A patch of protein surface that mixes nonpolar side chains with charged ones poses a chemical problem: a binder has to cover the greasy parts without stranding a charge away from water. The site here was such a patch, formed by strands, a helix and nearby loops of an AbrB/MazE/SpoVT family DNA-binding domain-containing protein from Streptomyces. The binder was a nanobody (VHH) of 116 residues. All structures and effects described here came from computation, and none from experiment.

Target sequence, possibly one domain of the protein: MEDKTPAPPRVVVDEPLDGRRRVLIDGADVGVVVSPDELRRLLHRAGVMEEDAPLDNPELIEWNGGGPDDWPAAPR

Starting nanobody: EVKLVESGGGLVQPGGSLRLSCAASGSTSSFYSMGWYRQTPGKQRDLVADILVTGKTNYGDSVKGRFTISRDNTKNTVYLQMNSLKPEDTAVYYCYGTDASDIEYWGQGTQVTVSS

Backbone model:
Amino acid sequence: MEDKTPAPPRVVVDEPLDGRRRVLIDGADVGVVVSPDELRRLLHRAGVMEEDAPLDNPELIEWNGGGPDDWPAAPR
Amino acid sequence: EVKLVESGGGLVQPGGSLRLSCAASGSTSSFYSMGWYRQTPGKQRDLVADILVTGKTNYGDSVKGRFTISRDNTKNTVYLQMNSLKPEDTAVYYCYGTDASDIEYWGQGTQVTVSS
């Protein structure tokens, strides 16, 4: 029996707060994004994801407090 | 509020070395991209090197093999080791960083002069 601890995902997206979600890449807090499109651009430019790749790959992205479709609007 | 502060520029003889540093202050998060551009009078800024939060690097063709970029994500700091300097490397070197919202931040520039 092999004792195998899964590698953590490279990307962590925190629970939305005031319409923003904090993003960590390889453990570094790179700031907040406000939409899936903004997240996609960030991850592509940071070199961790292809531009058109799905945002629901659990081996790459850990989603906390809601999935990729859960972006509540910021309060006015 | 967010400031990029360069240091390490100066005058050096051809074949010499300099090490530039650039520290970001006023930010609670790391930039996903940091790096250096340089500019001579009357010309556009040229990419010298950049480095992603993942550690992936990119260099301008004229500096490959002579310059090495590195970063410390815990200090939000980027470094440029410049070896085998040539007179053609004389320029103002600008530190640069890009945040998660694609807002670009630039330092004030530091002069590097390579002359005998």
């Amino acid at each position: 029996m092999e004792d195998k601890t899964p590698a953590p995902p490279r990307v962590v997206v925190d629970e939305p707060l005031d319409g923003r979600r904090r993003v960590l890449i390889d453990g570094a807090d790179v700031g907040v994004v406000v939409s899936p499109d903004e997240l996609r651009r960030l991850l592509h430019r940071a070199g961790v994801m292809e531009e058109d790749a799905p945002l629901d790959n659990p081996e790459l992205i850990e989603w906390n407090g809601g999935g990729p479709d859960d972006w509540p609007a910021a309060p006015r | 509020e967010v400031k990029l502060v360069e240091s390490g520029g100066g005058l050096v003889q051809p074949g010499g070395s300099l090490r530039l540093s650039c520290a970001a202050s006023g930010s609670t998060s790391s930039f996903y991209s940091m790096g250096w551009y340089r500019q001579t009078p009357g010309k556009q800024r040229d990419l010298v090197a950049d480095i992603l939060v993942t550690g992936k690097t990119n260099y301008g063709d004229s500096v490959k093999g002579r310059f090495t970029i590195s970063r410390d994500n815990t200090k939000n700091t980027v470094y440029l080791q410049m070896n085998s300097l040539k007179p053609e490397d004389t320029a103002v070197y600008y530190c640069y960083g890009t945040d998660a919202s694609d807002i670009e931040y630039w330092g004030q520039g530091t002069q590097v002069t390579v002359s005998s």

Residues are numbered sequentially along each chain, not by an antibody scheme. Each design was made from the best one so far, called the template, and compared with it.

In the starting model, the binder's CDR1 lay against a target strand. Ser29 packed on the target's Asp29 and Val30, and Ser30 formed a backbone-to-backbone hydrogen bond with Asp29. The binder's Tyr32, Leu52, Ala100 and Asp102 met the target helix, while its Val53 and framework residue Asn73 rested on the strands.

## Design 1: positions 29 and 102

Mutating serine 29 to arginine and aspartate 102 to glycine in the binder was expected to lower affinity sharply. Ser29 had packed on the target's Asp29 and Val30, and Asp102, in CDR3, had formed a salt bridge with the target's Arg45. The variant could not be placed on the target with confidence. Glycine cannot make a salt bridge, and arginine brought a long, charged chain to the strand, but either change could have been responsible.

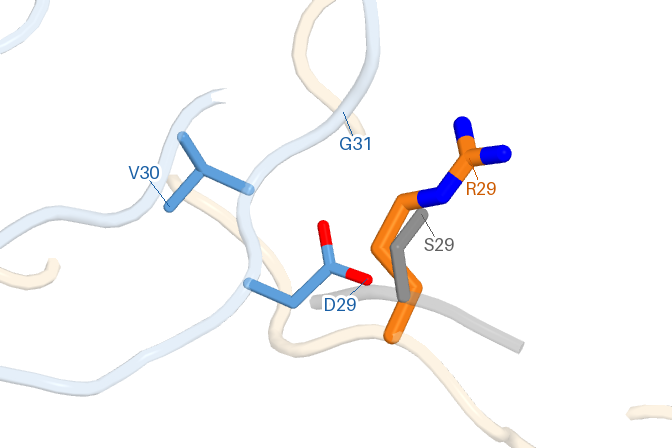
Serine 29 to arginine beside the target's Asp29, Val30 and Gly31, with the old side chain in gray, the new one in orange and target residues in blue. Each close-up shows one of several predicted models, with close polar atoms joined by dashes; only those that persist from model to model count as bonds in the text.

## Design 2: position 32

Changing tyrosine 32 to glutamine was predicted to destabilize the complex severely. This CDR1 ring had lain against Leu42, Arg45 and Ala46 of the target helix, and without it no reliable binding geometry emerged. A flexible amide was probably a poor substitute for a broad, flat surface that could cover nonpolar side chains and the hydrocarbon stem of an arginine.

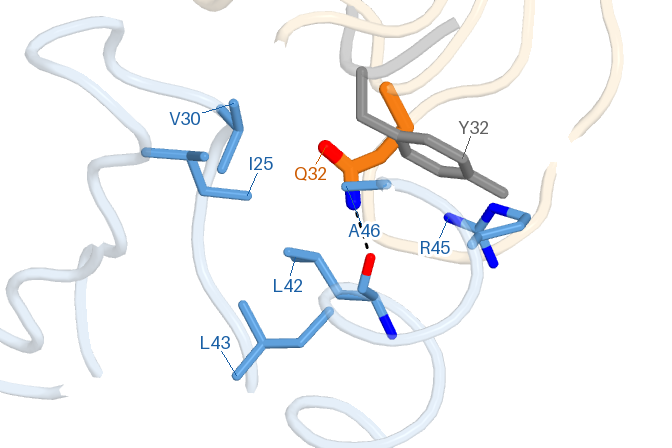
Tyrosine 32 to glutamine among target residues including Leu42, Arg45 and Ala46.

## Design 3: position 52

Leucine 52 to proline probably impaired binding greatly, according to the prediction. Leu52, in CDR2, had packed on the target's Ala46, whereas the variant's position on the target was uncertain. Proline has less reach and restricts the backbone, so it may have both given up that contact and distorted the loop.

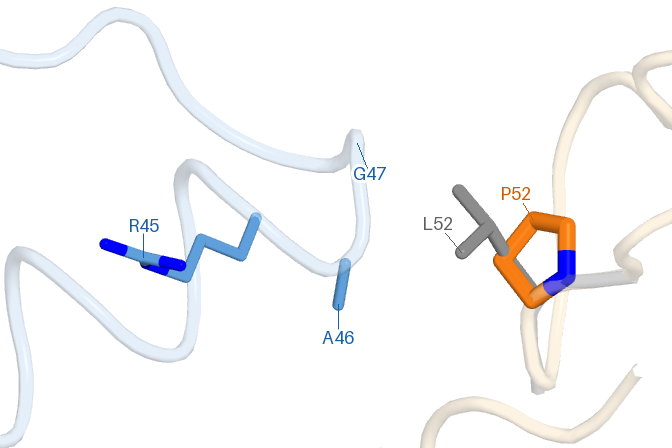
Leucine 52 to proline, laid onto the template's pose near the target's Arg45, Ala46 and Gly47.

## Design 4: position 54

With threonine 54 changed to isoleucine, the computed affinity moved upward. The CDR2 threonine had only grazed the target's Arg10, Ile25, Asp26, Ala46 and Val48. Isoleucine settled against Arg10 and Gly47, both in target loops. It kept threonine's branched shape while trading the hydroxyl for a longer hydrocarbon arm, which likely turned loose proximity into useful packing. This design became the template.

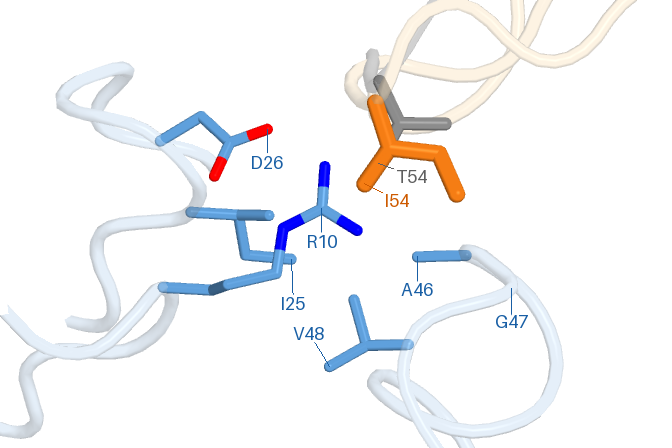
Threonine 54 to isoleucine, with the target's Arg10, Gly47 and neighboring residues.

## Design 5: position 29

Serine 29 to isoleucine in the binder was expected to lower affinity substantially. The serine had rested on the target's Asp29 and Val30, and the isoleucine variant found no convincing placement. Branching next to the backbone may have been awkward here, although the contacts did not establish a cause.

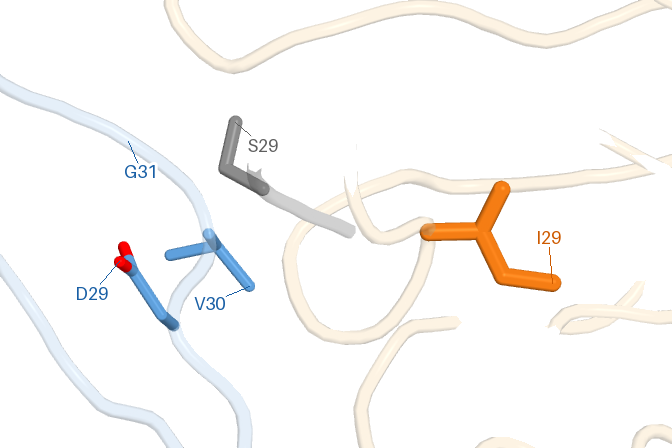
Serine 29 to isoleucine, laid onto the template's pose beside the target's Asp29, Val30 and Gly31.

## Design 6: position 30

The mutation of serine 30 to threonine stabilized the modelled complex. The backbone hydrogen bond with the target's Asp29 survived, and the new side chain also packed on the target's Val30. Threonine's extra methyl group probably supplied that contact, and its branching suits the extended backbone used in pairing with a strand. The template now carried Thr30 and Ile54.

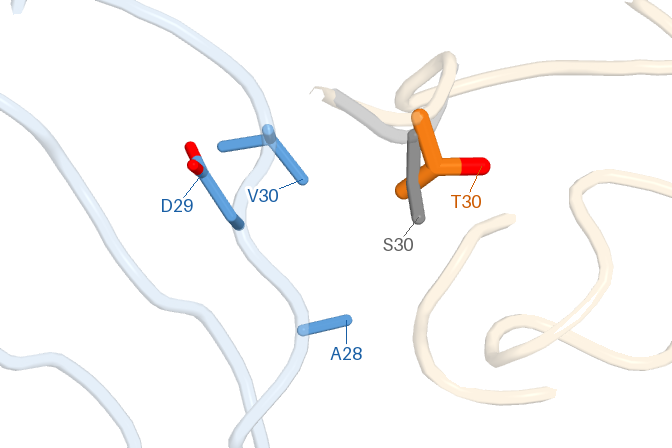
Serine 30 to threonine against the target's Ala28, Asp29 and Val30.

## Design 7: position 32

Tyrosine 32 to asparagine was predicted to impair binding heavily. The tyrosine's packing on the target's Leu42, Arg45 and Ala46 gave way to a complex too uncertain to interpret. Asparagine and glutamine differ in length but fared alike, which suggested that the helix needed the ring's surface more than a polar tip.

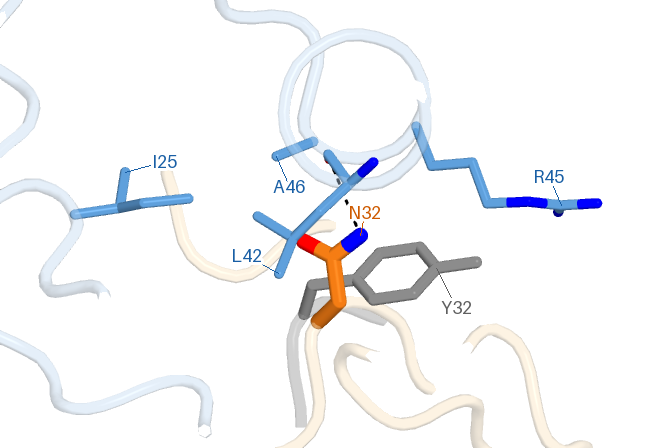
Tyrosine 32 to asparagine near the target's Ile25, Leu42, Arg45 and Ala46.

## Design 8: positions 100 and 102

Under alanine 100 to glutamate together with aspartate 102 to tyrosine, the predicted affinity fell steeply. In the template, these CDR3 residues had different roles: Ala100 packed on the target's Leu42, while Asp102 by now formed salt bridges with both Arg41 and Arg45. No dependable pose remained. The pair took a negative charge away from the arginines and introduced one beside a leucine. Both moves were plausibly costly, but their effects could not be separated.

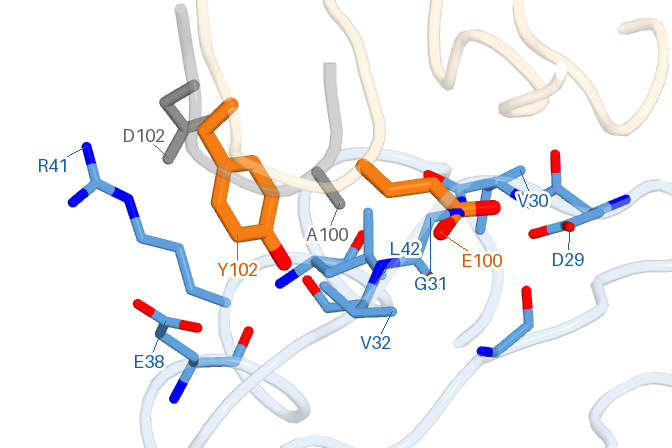
Aspartate 102 to tyrosine and alanine 100 to glutamate, laid onto the template's pose near target residues including Val32, Glu38, Arg41 and Leu42.

## Design 9: positions 28 and 54

Threonine 28 to asparagine, combined with isoleucine 54 to leucine, was expected to lower affinity by a wide margin. The binder's Thr28, in CDR1, had only brushed the target's Asp29, while Ile54 had packed on Arg10 and Gly47. The variant's docking was unresolved, and those contacts did not explain so large a loss from such modest substitutions. Leucine's different branching or a change in CDR1 shape might have contributed.

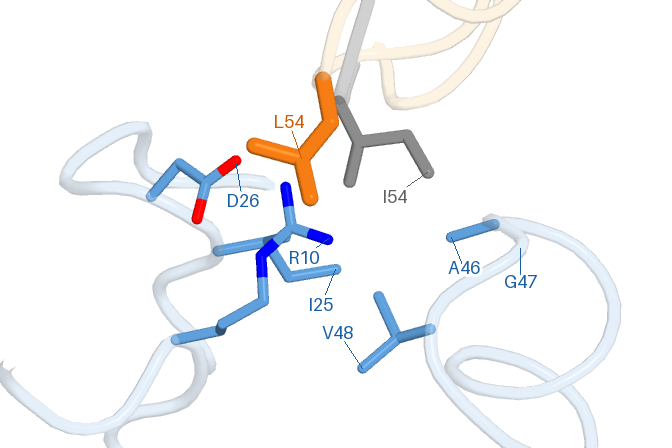
Isoleucine 54 to leucine, laid onto the template's pose among target residues including Arg10, Asp26 and Gly47.

## Design 10: positions 53 and 54

Changing valine 53 to methionine and isoleucine 54 to aspartate strongly destabilized the predicted complex. Val53 had packed on the target's Ile25 and Val30, next to Ile54 on Arg10 and Gly47. The model gave no trustworthy arrangement for the variant. Methionine may have crowded the strands, and aspartate, though it might have paired with Arg10, removed nonpolar surface and put a charge near the target's Asp26. Neither mutation was tested alone.

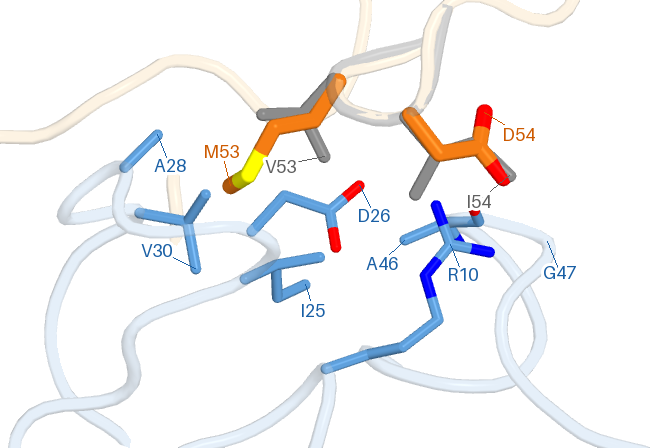
Valine 53 to methionine and isoleucine 54 to aspartate, laid onto the template's pose near target residues including Arg10, Ile25, Asp26 and Val30.

## Design 11: positions 53 and 100

Valine 53 to isoleucine with alanine 100 to glutamate probably impaired binding severely, as modelled. The original residues had made nonpolar contacts, Val53 with the target's Ile25 and Val30 and Ala100 with Leu42, and the variant could not be positioned reliably. Glu100 had now appeared in two heavily penalized designs, which made a charge beside Leu42 suspect. Still, the extra carbon at position 53 could also have mattered.

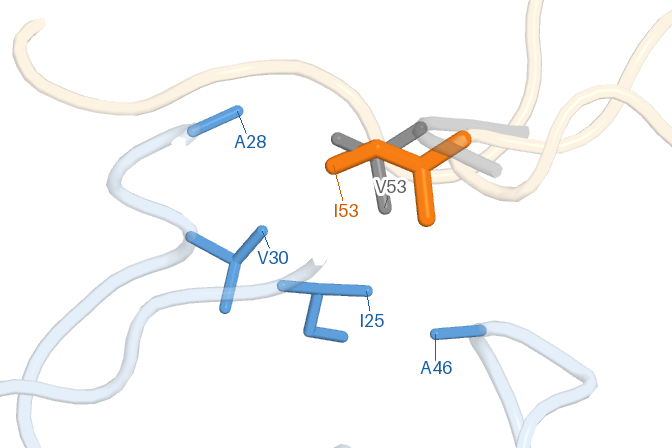
Valine 53 to isoleucine beside the target's Ile25, Ala28, Val30 and Ala46.

## Design 12: position 29

Under serine 29 to phenylalanine, the computed affinity hardly moved. Serine had packed on the target's Asp29 and Val30, whereas the ring only skimmed those residues and Gly31. The binder's Thr30 also lost its packing on Val30. Since so large a residue was tolerated, bulk alone could not explain the result with isoleucine. The template kept Ser29.

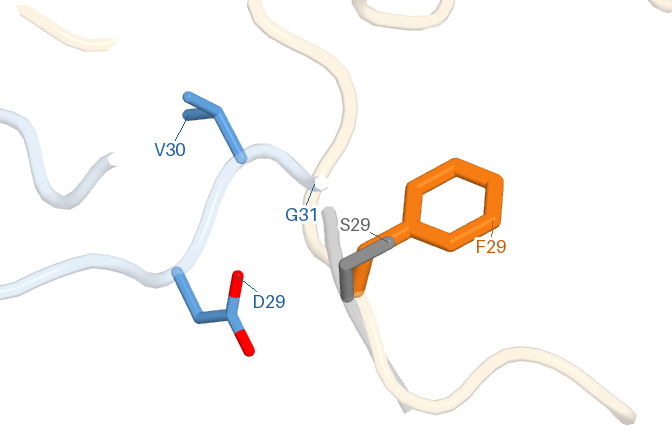
Serine 29 to phenylalanine alongside the target's Asp29, Val30 and Gly31.

## Design 13: position 102

Aspartate 102 to serine in the binder was expected to lower affinity. Aspartate had formed salt bridges with the target's Arg41 and Arg45 and packed against the latter, while serine retained just a hydrogen bond to Arg45. This single mutation suggested that a neutral hydroxyl could only partly replace a carboxylate facing positive side chains.

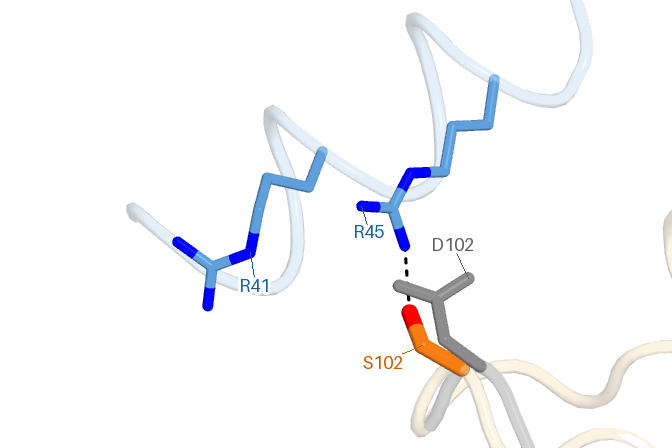
Aspartate 102 to serine opposite the target's Arg41 and Arg45.

## Design 14: position 100

Alanine 100 to serine left the predicted stability of the complex about the same. Serine preserved the packing on the target's Leu42 and added a hydrogen bond to the backbone of Val32. That bond may only have repaid the cost of taking a hydroxyl out of water. Ala100 stayed in the template.

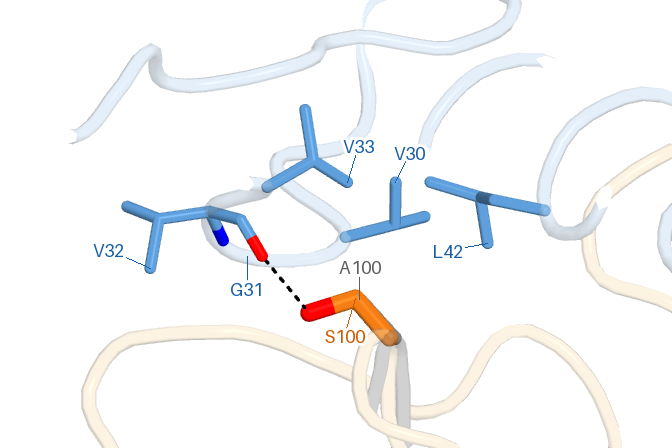
Alanine 100 to serine near target residues including Gly31, Val32 and Leu42.

## Design 15: positions 30 and 33

Threonine 30 to isoleucine with serine 33 to tyrosine probably improved binding, going by the prediction. Ile30 kept the backbone hydrogen bond to the target's Asp29 and the packing on Val30, and extended onto Ala28, which the binder's Asn73 no longer packed against. Position 33, also in CDR1, made no persistent target contact before or after. The wider nonpolar coverage by Ile30 was the more visible explanation, but an indirect effect of Tyr33 could not be excluded. Both joined Ile54 in the template.

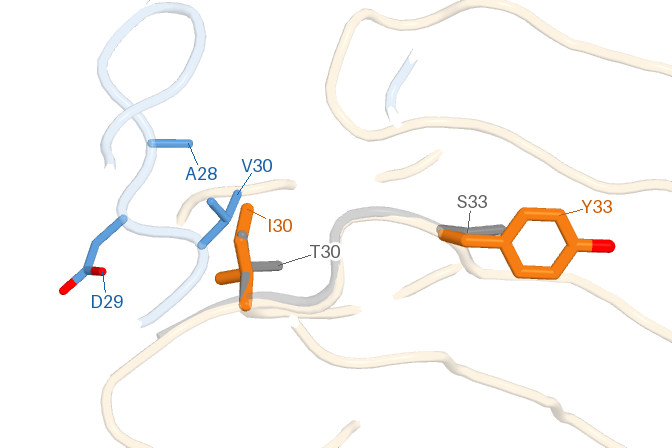
Threonine 30 to isoleucine and serine 33 to tyrosine, with the target's Ala28, Asp29 and Val30.

## Design 16: positions 30 and 32

With isoleucine 30 to proline and tyrosine 32 to proline, the modelled affinity dropped sharply. Ile30 had held the target strand from Ala28 to Val30, and Tyr32 had covered Leu42, Arg45 and Ala46 on the helix. No credible binding mode was found. Proline lacks a backbone NH and stiffens the chain, so the pair may have disrupted strand pairing as well as removing the ring.

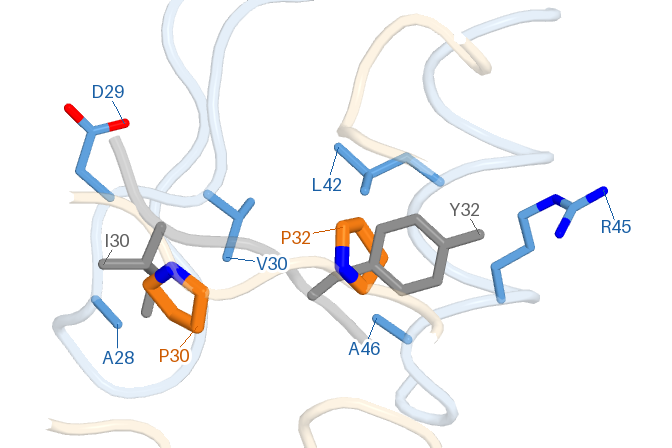
Isoleucine 30 to proline and tyrosine 32 to proline, with target residues including Asp29, Val30, Leu42 and Arg45.

## Design 17: position 52

Leucine 52 to tyrosine in the binder was expected to lower affinity. Both side chains packed on the target's Ala46, so the contacts alone did not account for the loss. Together with the proline result, it suggested that leucine's size and shape suited this end of the helix.

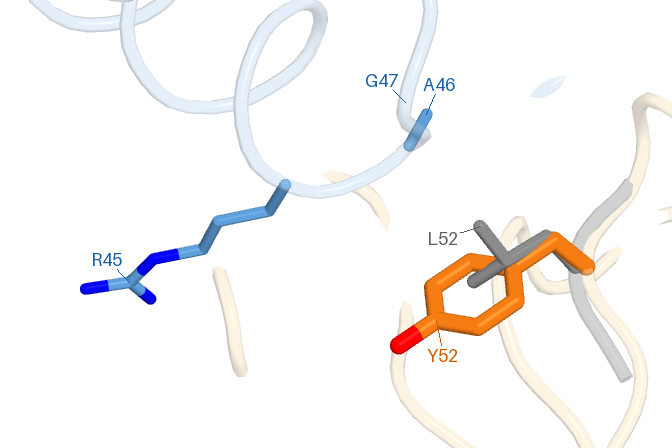
Leucine 52 to tyrosine beside the target's Arg45, Ala46 and Gly47.

## Design 18: position 102

Mutating aspartate 102 to tryptophan was predicted to destabilize the complex greatly. The template's salt bridges with the target's Arg41 and Arg45 were no longer possible, and the variant had no well-defined pose. Aromatic rings can stack on arginine, but here the bulky indole fared worse than serine had, perhaps because it added crowding to the loss of charge.

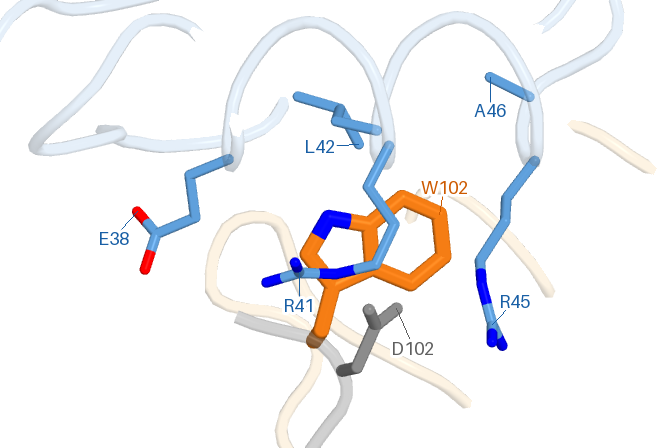
Aspartate 102 to tryptophan, laid onto the template's pose near target residues including Glu38, Arg41 and Arg45.

## The resulting nanobody

Design 15 was the best overall, differing from the start by serine 30 to isoleucine, serine 33 to tyrosine and threonine 54 to isoleucine. Its predicted binding was far better than the starting nanobody's, although confidence in the modelled interface was only moderate.

Final sequence: EVKLVESGGGLVQPGGSLRLSCAASGSTSIFYYMGWYRQTPGKQRDLVADILVIGKTNYGDSVKGRFTISRDNTKNTVYLQMNSLKPEDTAVYYCYGTDASDIEYWGQGTQVTVSS

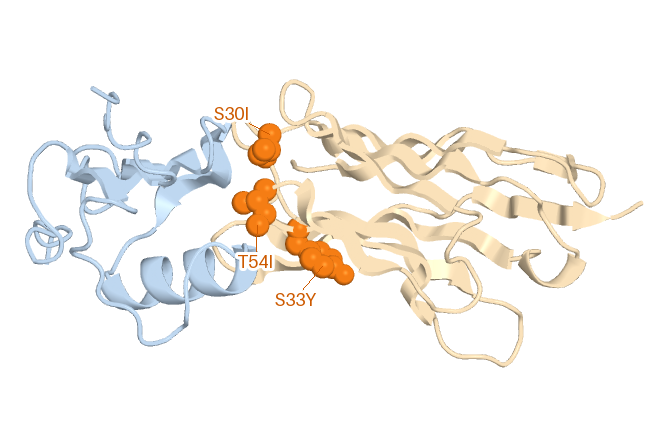
The whole final complex, with the target in pale blue, the binder in pale orange and the side chains that differ from the start as orange spheres.

## What the predictions favored

Along the target strands, the predictions favored a branched residue at binder position 30 that kept the backbone hydrogen bond to Asp29 and packed on Val30. Isoleucine, which also reached Ala28, did best, though only in company with Tyr33. In CDR2, they favored isoleucine at 54 against Arg10 and Gly47, and no design improved on Val53 over Ile25 and Val30.

On the helix, they favored the tyrosine ring at binder position 32 across Leu42, Arg45 and Ala46, leucine at 52 on Ala46, and negatively charged aspartate at 102 facing Arg41 and Arg45. Position 100 accepted a small residue, alanine or serine, beside Leu42. Position 29 tolerated serine or phenylalanine.

The substitutions to avoid, on these predictions, were amides at 32, proline or tyrosine at 52, isoleucine at 29 and uncharged residues at 102. Glutamate at 100, prolines in CDR1 and replacements for Val53 or Ile54 also warranted caution, though they were seen only in paired mutations.